The target is a CdiI immunity protein domain-containing protein from Pseudomonas.

Target sequence: MKNNYPELFQFFGCYFHQDWMCESSEPDDVVNLFVSESVPQTIEAVKKEILVLLMMSFGEEELREFLMDEMPCNYCYWLDWESAEAWLNHILEILSSDNVDLDEC

Starting minibinder sequence: MSLEEAKEETIRLLEENLNPEYVGEEIESWIRGLREAKTVKEFFRVLNLIYYLIYRRKDFPEVFLAPGARKELIRELDRVIREVARAQQ

Co-folded model of the target and the binder:
Amino acid sequence: MKNNYPELFQFFGCYFHQDWMCESSEPDDVVNLFVSESVPQTIEAVKKEILVLLMMSFGEEELREFLMDEMPCNYCYWLDWESAEAWLNHILEILSSDNVDLDEC
Amino acid sequence: MSLEEAKEETIRLLEENLNPEYVGEEIESWIRGLREAKTVKEFFRVLNLIYYLIYRRKDFPEVFLAPGARKELIRELDRVIREVARAQQ
């Protein structure tokens, strides 16, 4: 199962790592940091994998075990969200926001 | 469930499910953190650390907790969280 979600594995492992609470006080700040540091192609890849995961219709227990044991994600989302599905959809909303602090040149 | 009731219930759940052969200071540290929490947010921060150890250290919870206790402890902690969250509405 986890081998089918390499971009989520990278996203959760890098941003929701074991010390994420020392760096950010809120999980949304972590997601916004990912958006600010990532090229659009990477953001879209993560969005696609979240959508695929949600389409598999796993139950809440299966999704929690996947996020916590397989990625792994070090944020206990159920402290703030009713379900993994609710939190994953919220992440999709953030990733779909056009936060265009592009550098750009 | 009030914050103080949730703290007491969580401490009881930890103490009841402890592997009697485990030697370490994690439980006492967690109990101290639970007693010192003054807000629901502080309480949830301690719970996040407890859940993290239960999930990340898969073989460590089996050493730390009584045999077969992991899944039931998770379920009961989830209940405590829901009851505290509803009381905050």

Every structure and binding outcome here is a computer prediction, and none has been measured in the lab.

We begin with Y51W, in helix 3 of the binder. The tyrosine rests against the target's C76 and W78 and makes a hydrogen bond to W78. This mutation is predicted to be harmful, so we keep the starting design. The variant cannot be placed on the target with confidence, which leaves us to infer that the larger ring suits this spot poorly.

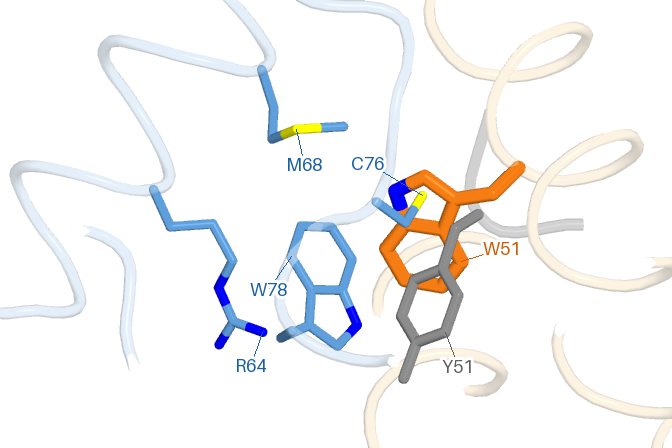
Y51W is shown with target residues R64, M68, C76 and W78, with the old side chain in gray, the new one in orange and the target's residues in blue. Here and below, any dashes link polar atoms that lie close in one sampled model; the text follows the consensus of the predictions, so the two can differ.

N48T/Y55W also changes helix 3. The binder's N48 touches the target's M21, C76 and L79 and hydrogen bonds to the backbone of C76, while its Y55 lies against the target's R64, M68 and W78. We expect a weaker binder from this pair, and leave it behind. No reliable binding geometry emerges. Threonine may be too short to reach the backbone, or tryptophan too bulky, but we cannot separate the effects.

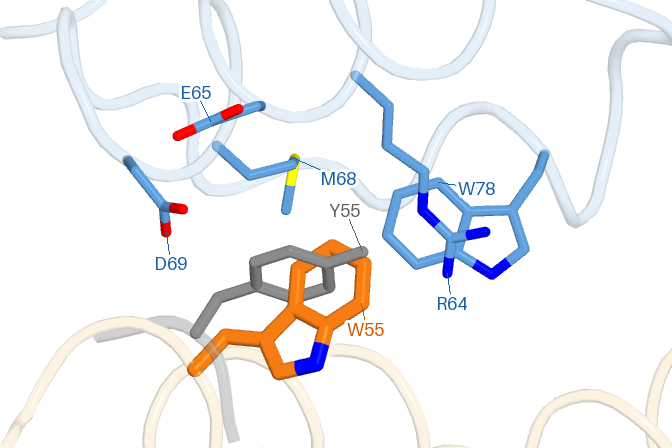
Y55W is shown with target residues R64, E65, M68, D69 and W78.

Over in helix 4, I81W replaces an isoleucine that contacts the target's L79. The mutation is predicted to be harmless, though it brings no benefit and is not kept. The tryptophan still meets L79 and also reaches the target's W78. There seems to be room for a large side chain, but extra contact need not mean a better design.

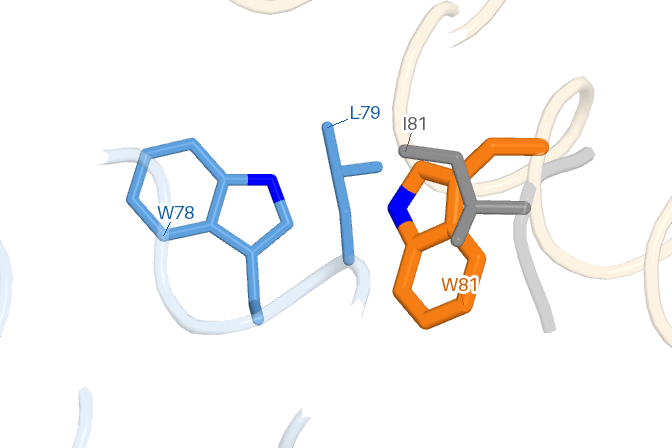
I81W appears beside the target's W78 and L79.

What about F44L? This phenylalanine, in helix 3, also leans on the target's L79. With leucine the modelled interface deteriorates, and the starting design stands. The variant has no dependable placement, so it is only a guess that leucine, though hydrophobic too, covers L79 less well than a broad ring does.

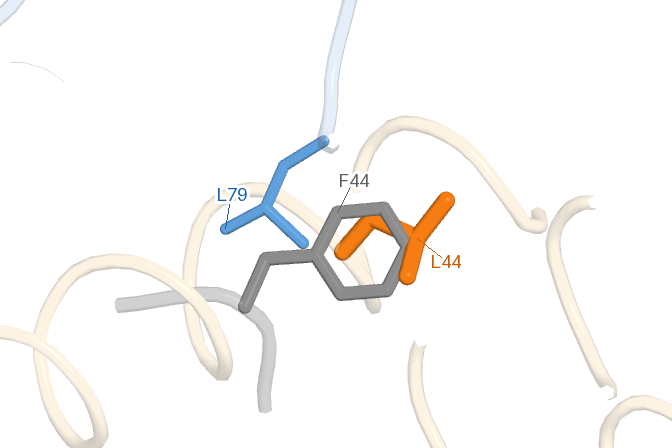
F44L appears beside the target's L79.

A85K changes a helix 4 alanine that has no consistent contact with the target. The modelled interface improves greatly, and this becomes the best design so far. The lysine lies along the target's L79 and hydrogen bonds to the backbone of W78 and L79. Elsewhere, the binder's K58 gains a salt bridge to the target's D69. Lysine probably works because it has a long hydrocarbon stem for packing and an amino group for donating to backbone carbonyls.

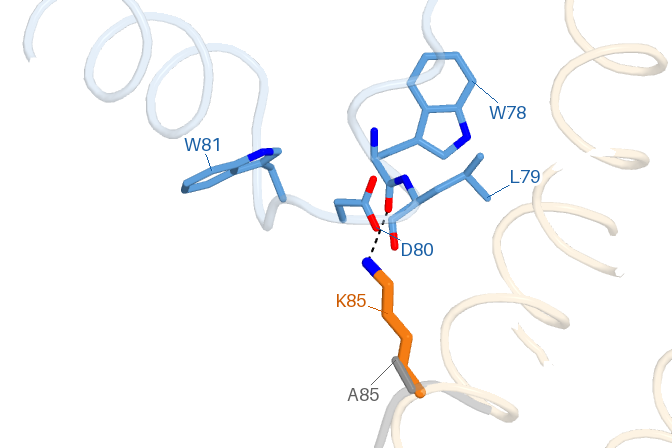
A85K is drawn with target residues W78, L79, D80 and W81.

With K85 in place, we return to Y51W, where the tyrosine again has its packing against the target's C76 and W78 and its hydrogen bond to W78. The variant is expected to be a weaker binder than the best design so far. Tryptophan preserves the packing but loses the hydrogen bond, and the salt bridge from the binder's R70 to the target's D69 goes too. This suggests that the tyrosine hydroxyl is positioned in a way tryptophan cannot imitate.

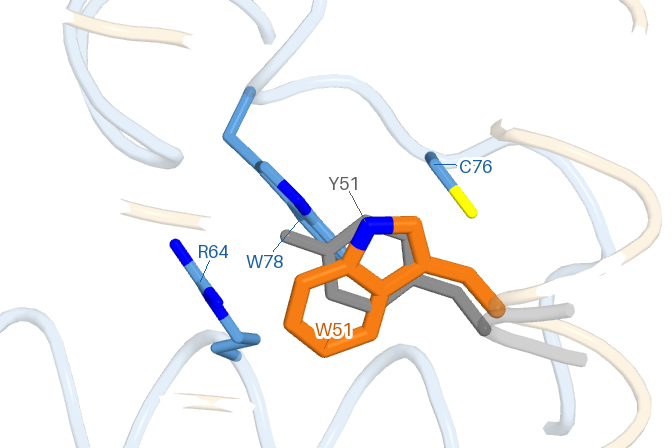
Y51W is drawn with target residues R64, C76 and W78.

Now consider L49K/D78T. The binder's L49, in helix 3, touches the target's M21, and its D78, in helix 4, forms a salt bridge with the target's R64. Together the mutations are predicted to be very harmful, and we drop both. The complex is too uncertain to read contacts from. Putting a charge beside methionine could be costly, and so could removing arginine's partner, but this variant cannot tell us which matters.

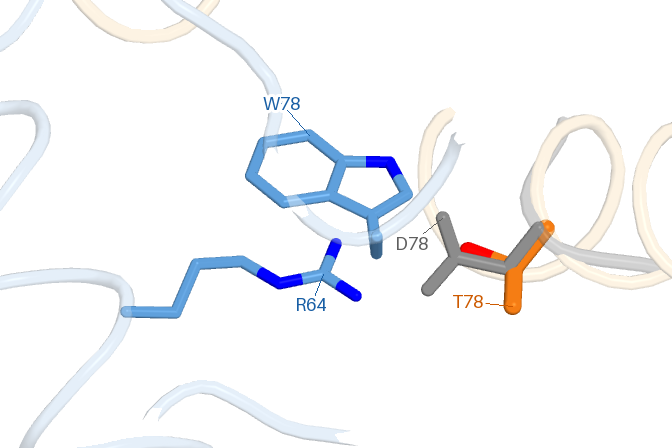
D78T is shown near the target's R64 and W78, with the variant overlaid on the earlier design's pose.

L47Y swaps a helix 3 leucine that sits against the target's L79. Here the modelled interface deteriorates, so the leucine stays. Tyrosine touches the same target residue, and the contacts do not explain the difference.

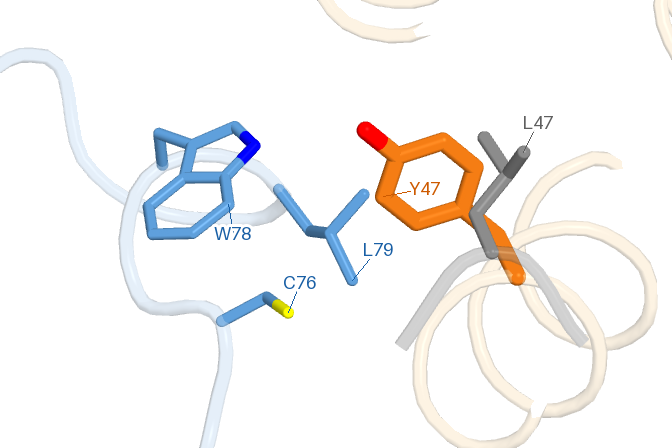
L47Y is shown among the target's C76, W78 and L79.

With Y51E, an acidic side chain replaces the ring that meets the target's C76 and hydrogen bonds to its W78. The result is expected to be a much weaker binder, and we set it aside. No convincing bound arrangement is found. Presumably glutamate gives up the aromatic packing and brings a charge to a largely nonpolar patch.

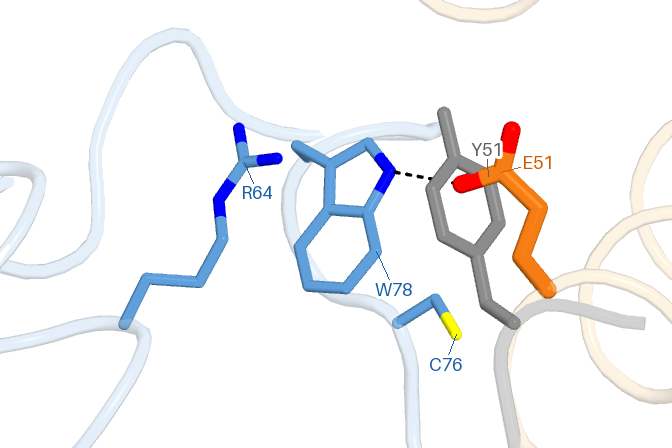
Y51E appears with target residues R64, C76 and W78.

K85F exchanges the lysine that lies on the target's L79 and bonds to the backbone of W78 and L79. This is predicted to be very harmful, so we hold on to lysine. Where the variant would sit is unclear, but a phenylalanine side chain cannot donate those hydrogen bonds. Taken with the original alanine, that suggests the position needs a polar tip as well as reach.

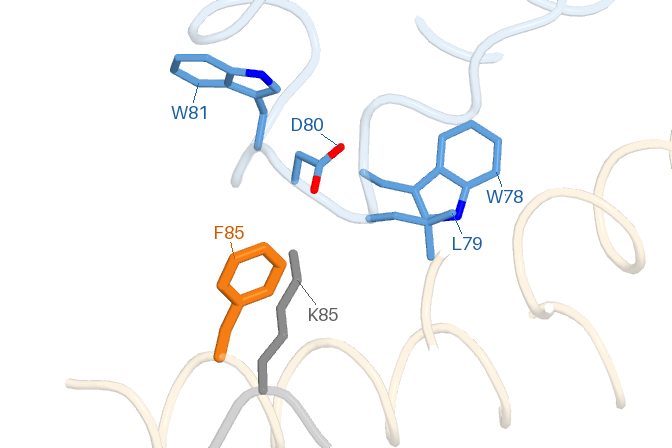
K85F appears with target residues W78, L79, D80 and W81.

Back in helix 3, Y52N replaces a tyrosine that contacts the target's Q18 and N74 and hydrogen bonds to Q18. We expect a much stronger binder, and Y52N joins A85K in the best design so far. The asparagine lets go of Q18, stays against N74 and hydrogen bonds to its backbone. The binder's N48 also gains contact with the target's Y75, although its R56 leaves the target's P72 and its R70 loses the salt bridge to the target's D69. A shorter polar side chain may let the helix settle more snugly against this target loop.

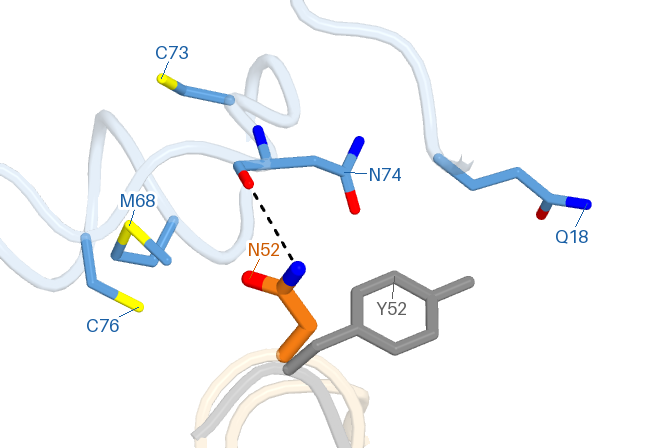
Y52N is shown with the target's Q18, M68, C73, N74 and C76.

From there we try D78W, at the aspartate paired with the target's R64. The modelled interface deteriorates sharply, and the mutation is discarded. The new tryptophan rests on the target's W78, and the salt bridge is gone. The binder also loses Y51's hydrogen bond to the target's W78, Y55's packing against R64, and R45's bond to the backbone of the target's M21. In exchange, R45 pairs with the target's E26 and D80, and the binder's R56 bonds to the backbone of the target's M68. Those gains apparently cannot offset the disruption around R64.

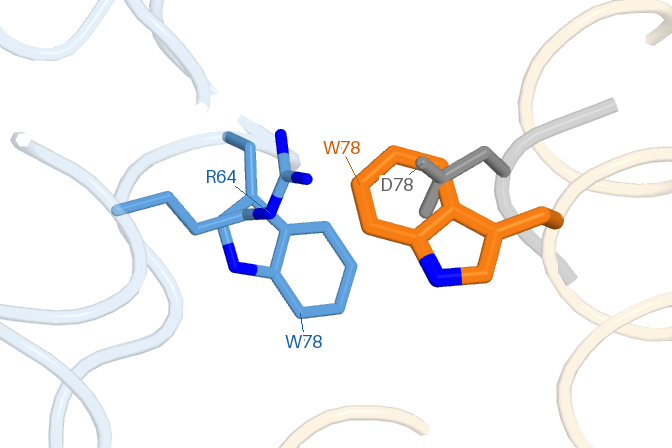
The binder's D78W is drawn beside the target's R64 and W78.

R45K alters a helix 3 arginine that lies against the target's M21 and hydrogen bonds to its backbone. Predicted binding is essentially unchanged, and we stay with arginine. Lysine keeps the packing without the hydrogen bond, which implies that this particular bond contributes little.

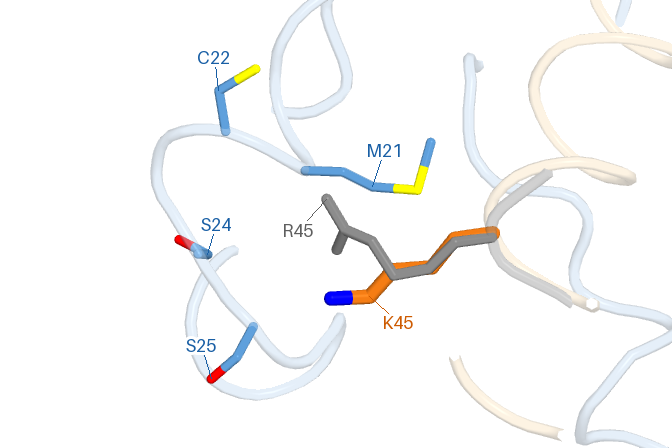
R45K is drawn with target residues M21, C22, S24 and S25.

In D78Y, a tyrosine takes the place of the aspartate bridging to the target's R64. This variant is expected to be a far weaker binder and is not retained. It gives us no trustworthy geometry, but as with tryptophan, the likely trouble is a bulky neutral ring where a small negative partner used to be.

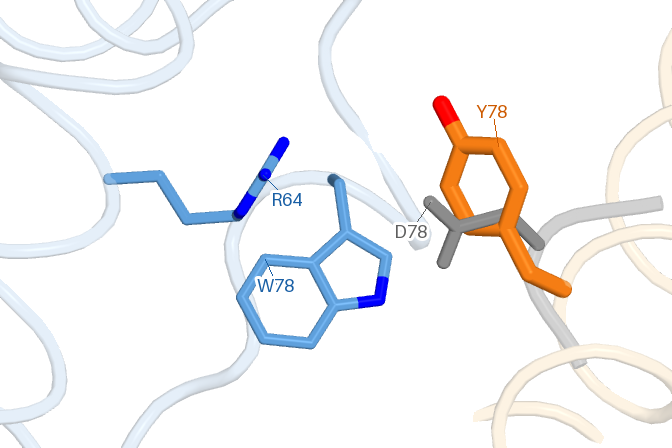
The binder's D78Y appears next to the target's R64 and W78.

Y51F/D78P changes both the tyrosine that meets the target's C76 and W78 and the aspartate that pairs with its R64. The combination is predicted to be very harmful, so neither mutation is kept. Both new side chains touch the target's W78, but the tyrosine's hydrogen bond and C76 contact vanish, as does the salt bridge. The binder's F44 picks up the target's M21, Y75 and D80, while its N48 loses the target's Y75 and L79 and its R45 loses the backbone bond to M21. Proline may also distort helix 4. Since other replacements of D78 do great damage alone, we cannot say what the missing hydroxyl costs.

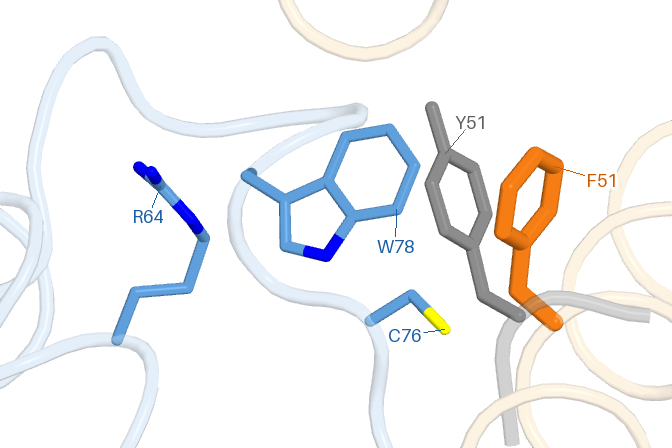
Y51F is shown with target residues R64, C76 and W78.

R57A/I81V shortens a helix 3 arginine that only grazes the target's D69 and the helix 4 isoleucine on the target's L79. The modelled interface improves, and both mutations are carried forward. Alanine makes no lasting contact, valine still meets L79, and the binder's K85 loses its bond to the L79 backbone. These contacts do not account for the gain, and neither mutation can take the credit alone.

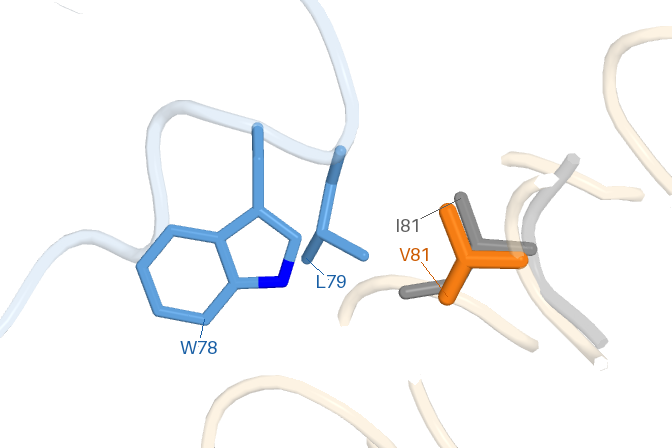
I81V is shown next to the target's W78 and L79.

The best design overall is therefore Y52N/R57A/I81V/A85K, which is expected to be a much stronger binder than the starting design and has a confidently predicted interface.

Final sequence: MSLEEAKEETIRLLEENLNPEYVGEEIESWIRGLREAKTVKEFFRVLNLIYNLIYRAKDFPEVFLAPGARKELIRELDRVVREVKRAQQ

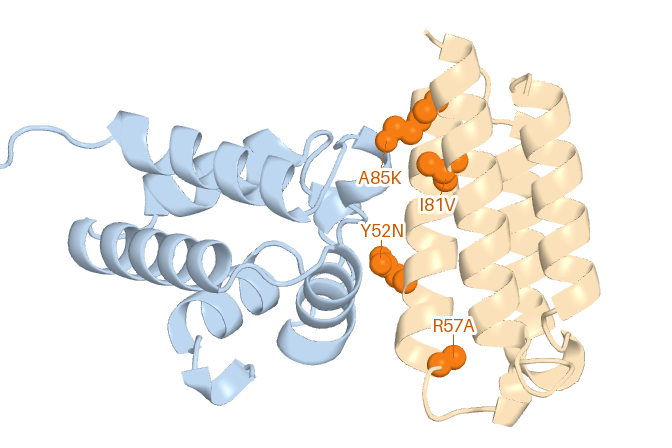
The whole final complex has the target in pale blue and the binder in pale orange, with side chains that differ from the start as orange spheres.

So what does this target want? The predictions favor polar side chains of the right length to reach its backbone: asparagines at binder positions 48 and 52 for the target loop from N74 to C76, and lysine at 85 for the target's W78. They also favor tyrosine at 51, offering both a ring and a hydroxyl to that tryptophan, and aspartate at binder position 78, opposite the target's R64.

Around these, the preferred design covers the target's L79 with phenylalanine at 44 and a hydrophobic residue at 81, where size seems flexible. It meets the target's M21 with leucine at 49 and arginine at 45, though lysine serves about as well at 45. The binder's Y55 lies against the target's M68 and W78, and its K41 and K58 pair with the target's E26 and D69, although these positions were never varied alone.

The predictions argue against tryptophan or glutamate at 51, aromatic rings at 78, phenylalanine at 85, tyrosine at 47 or 52, and leucine at 44. Above all, they favor well-placed hydrogen bonds and charge pairing over added bulk.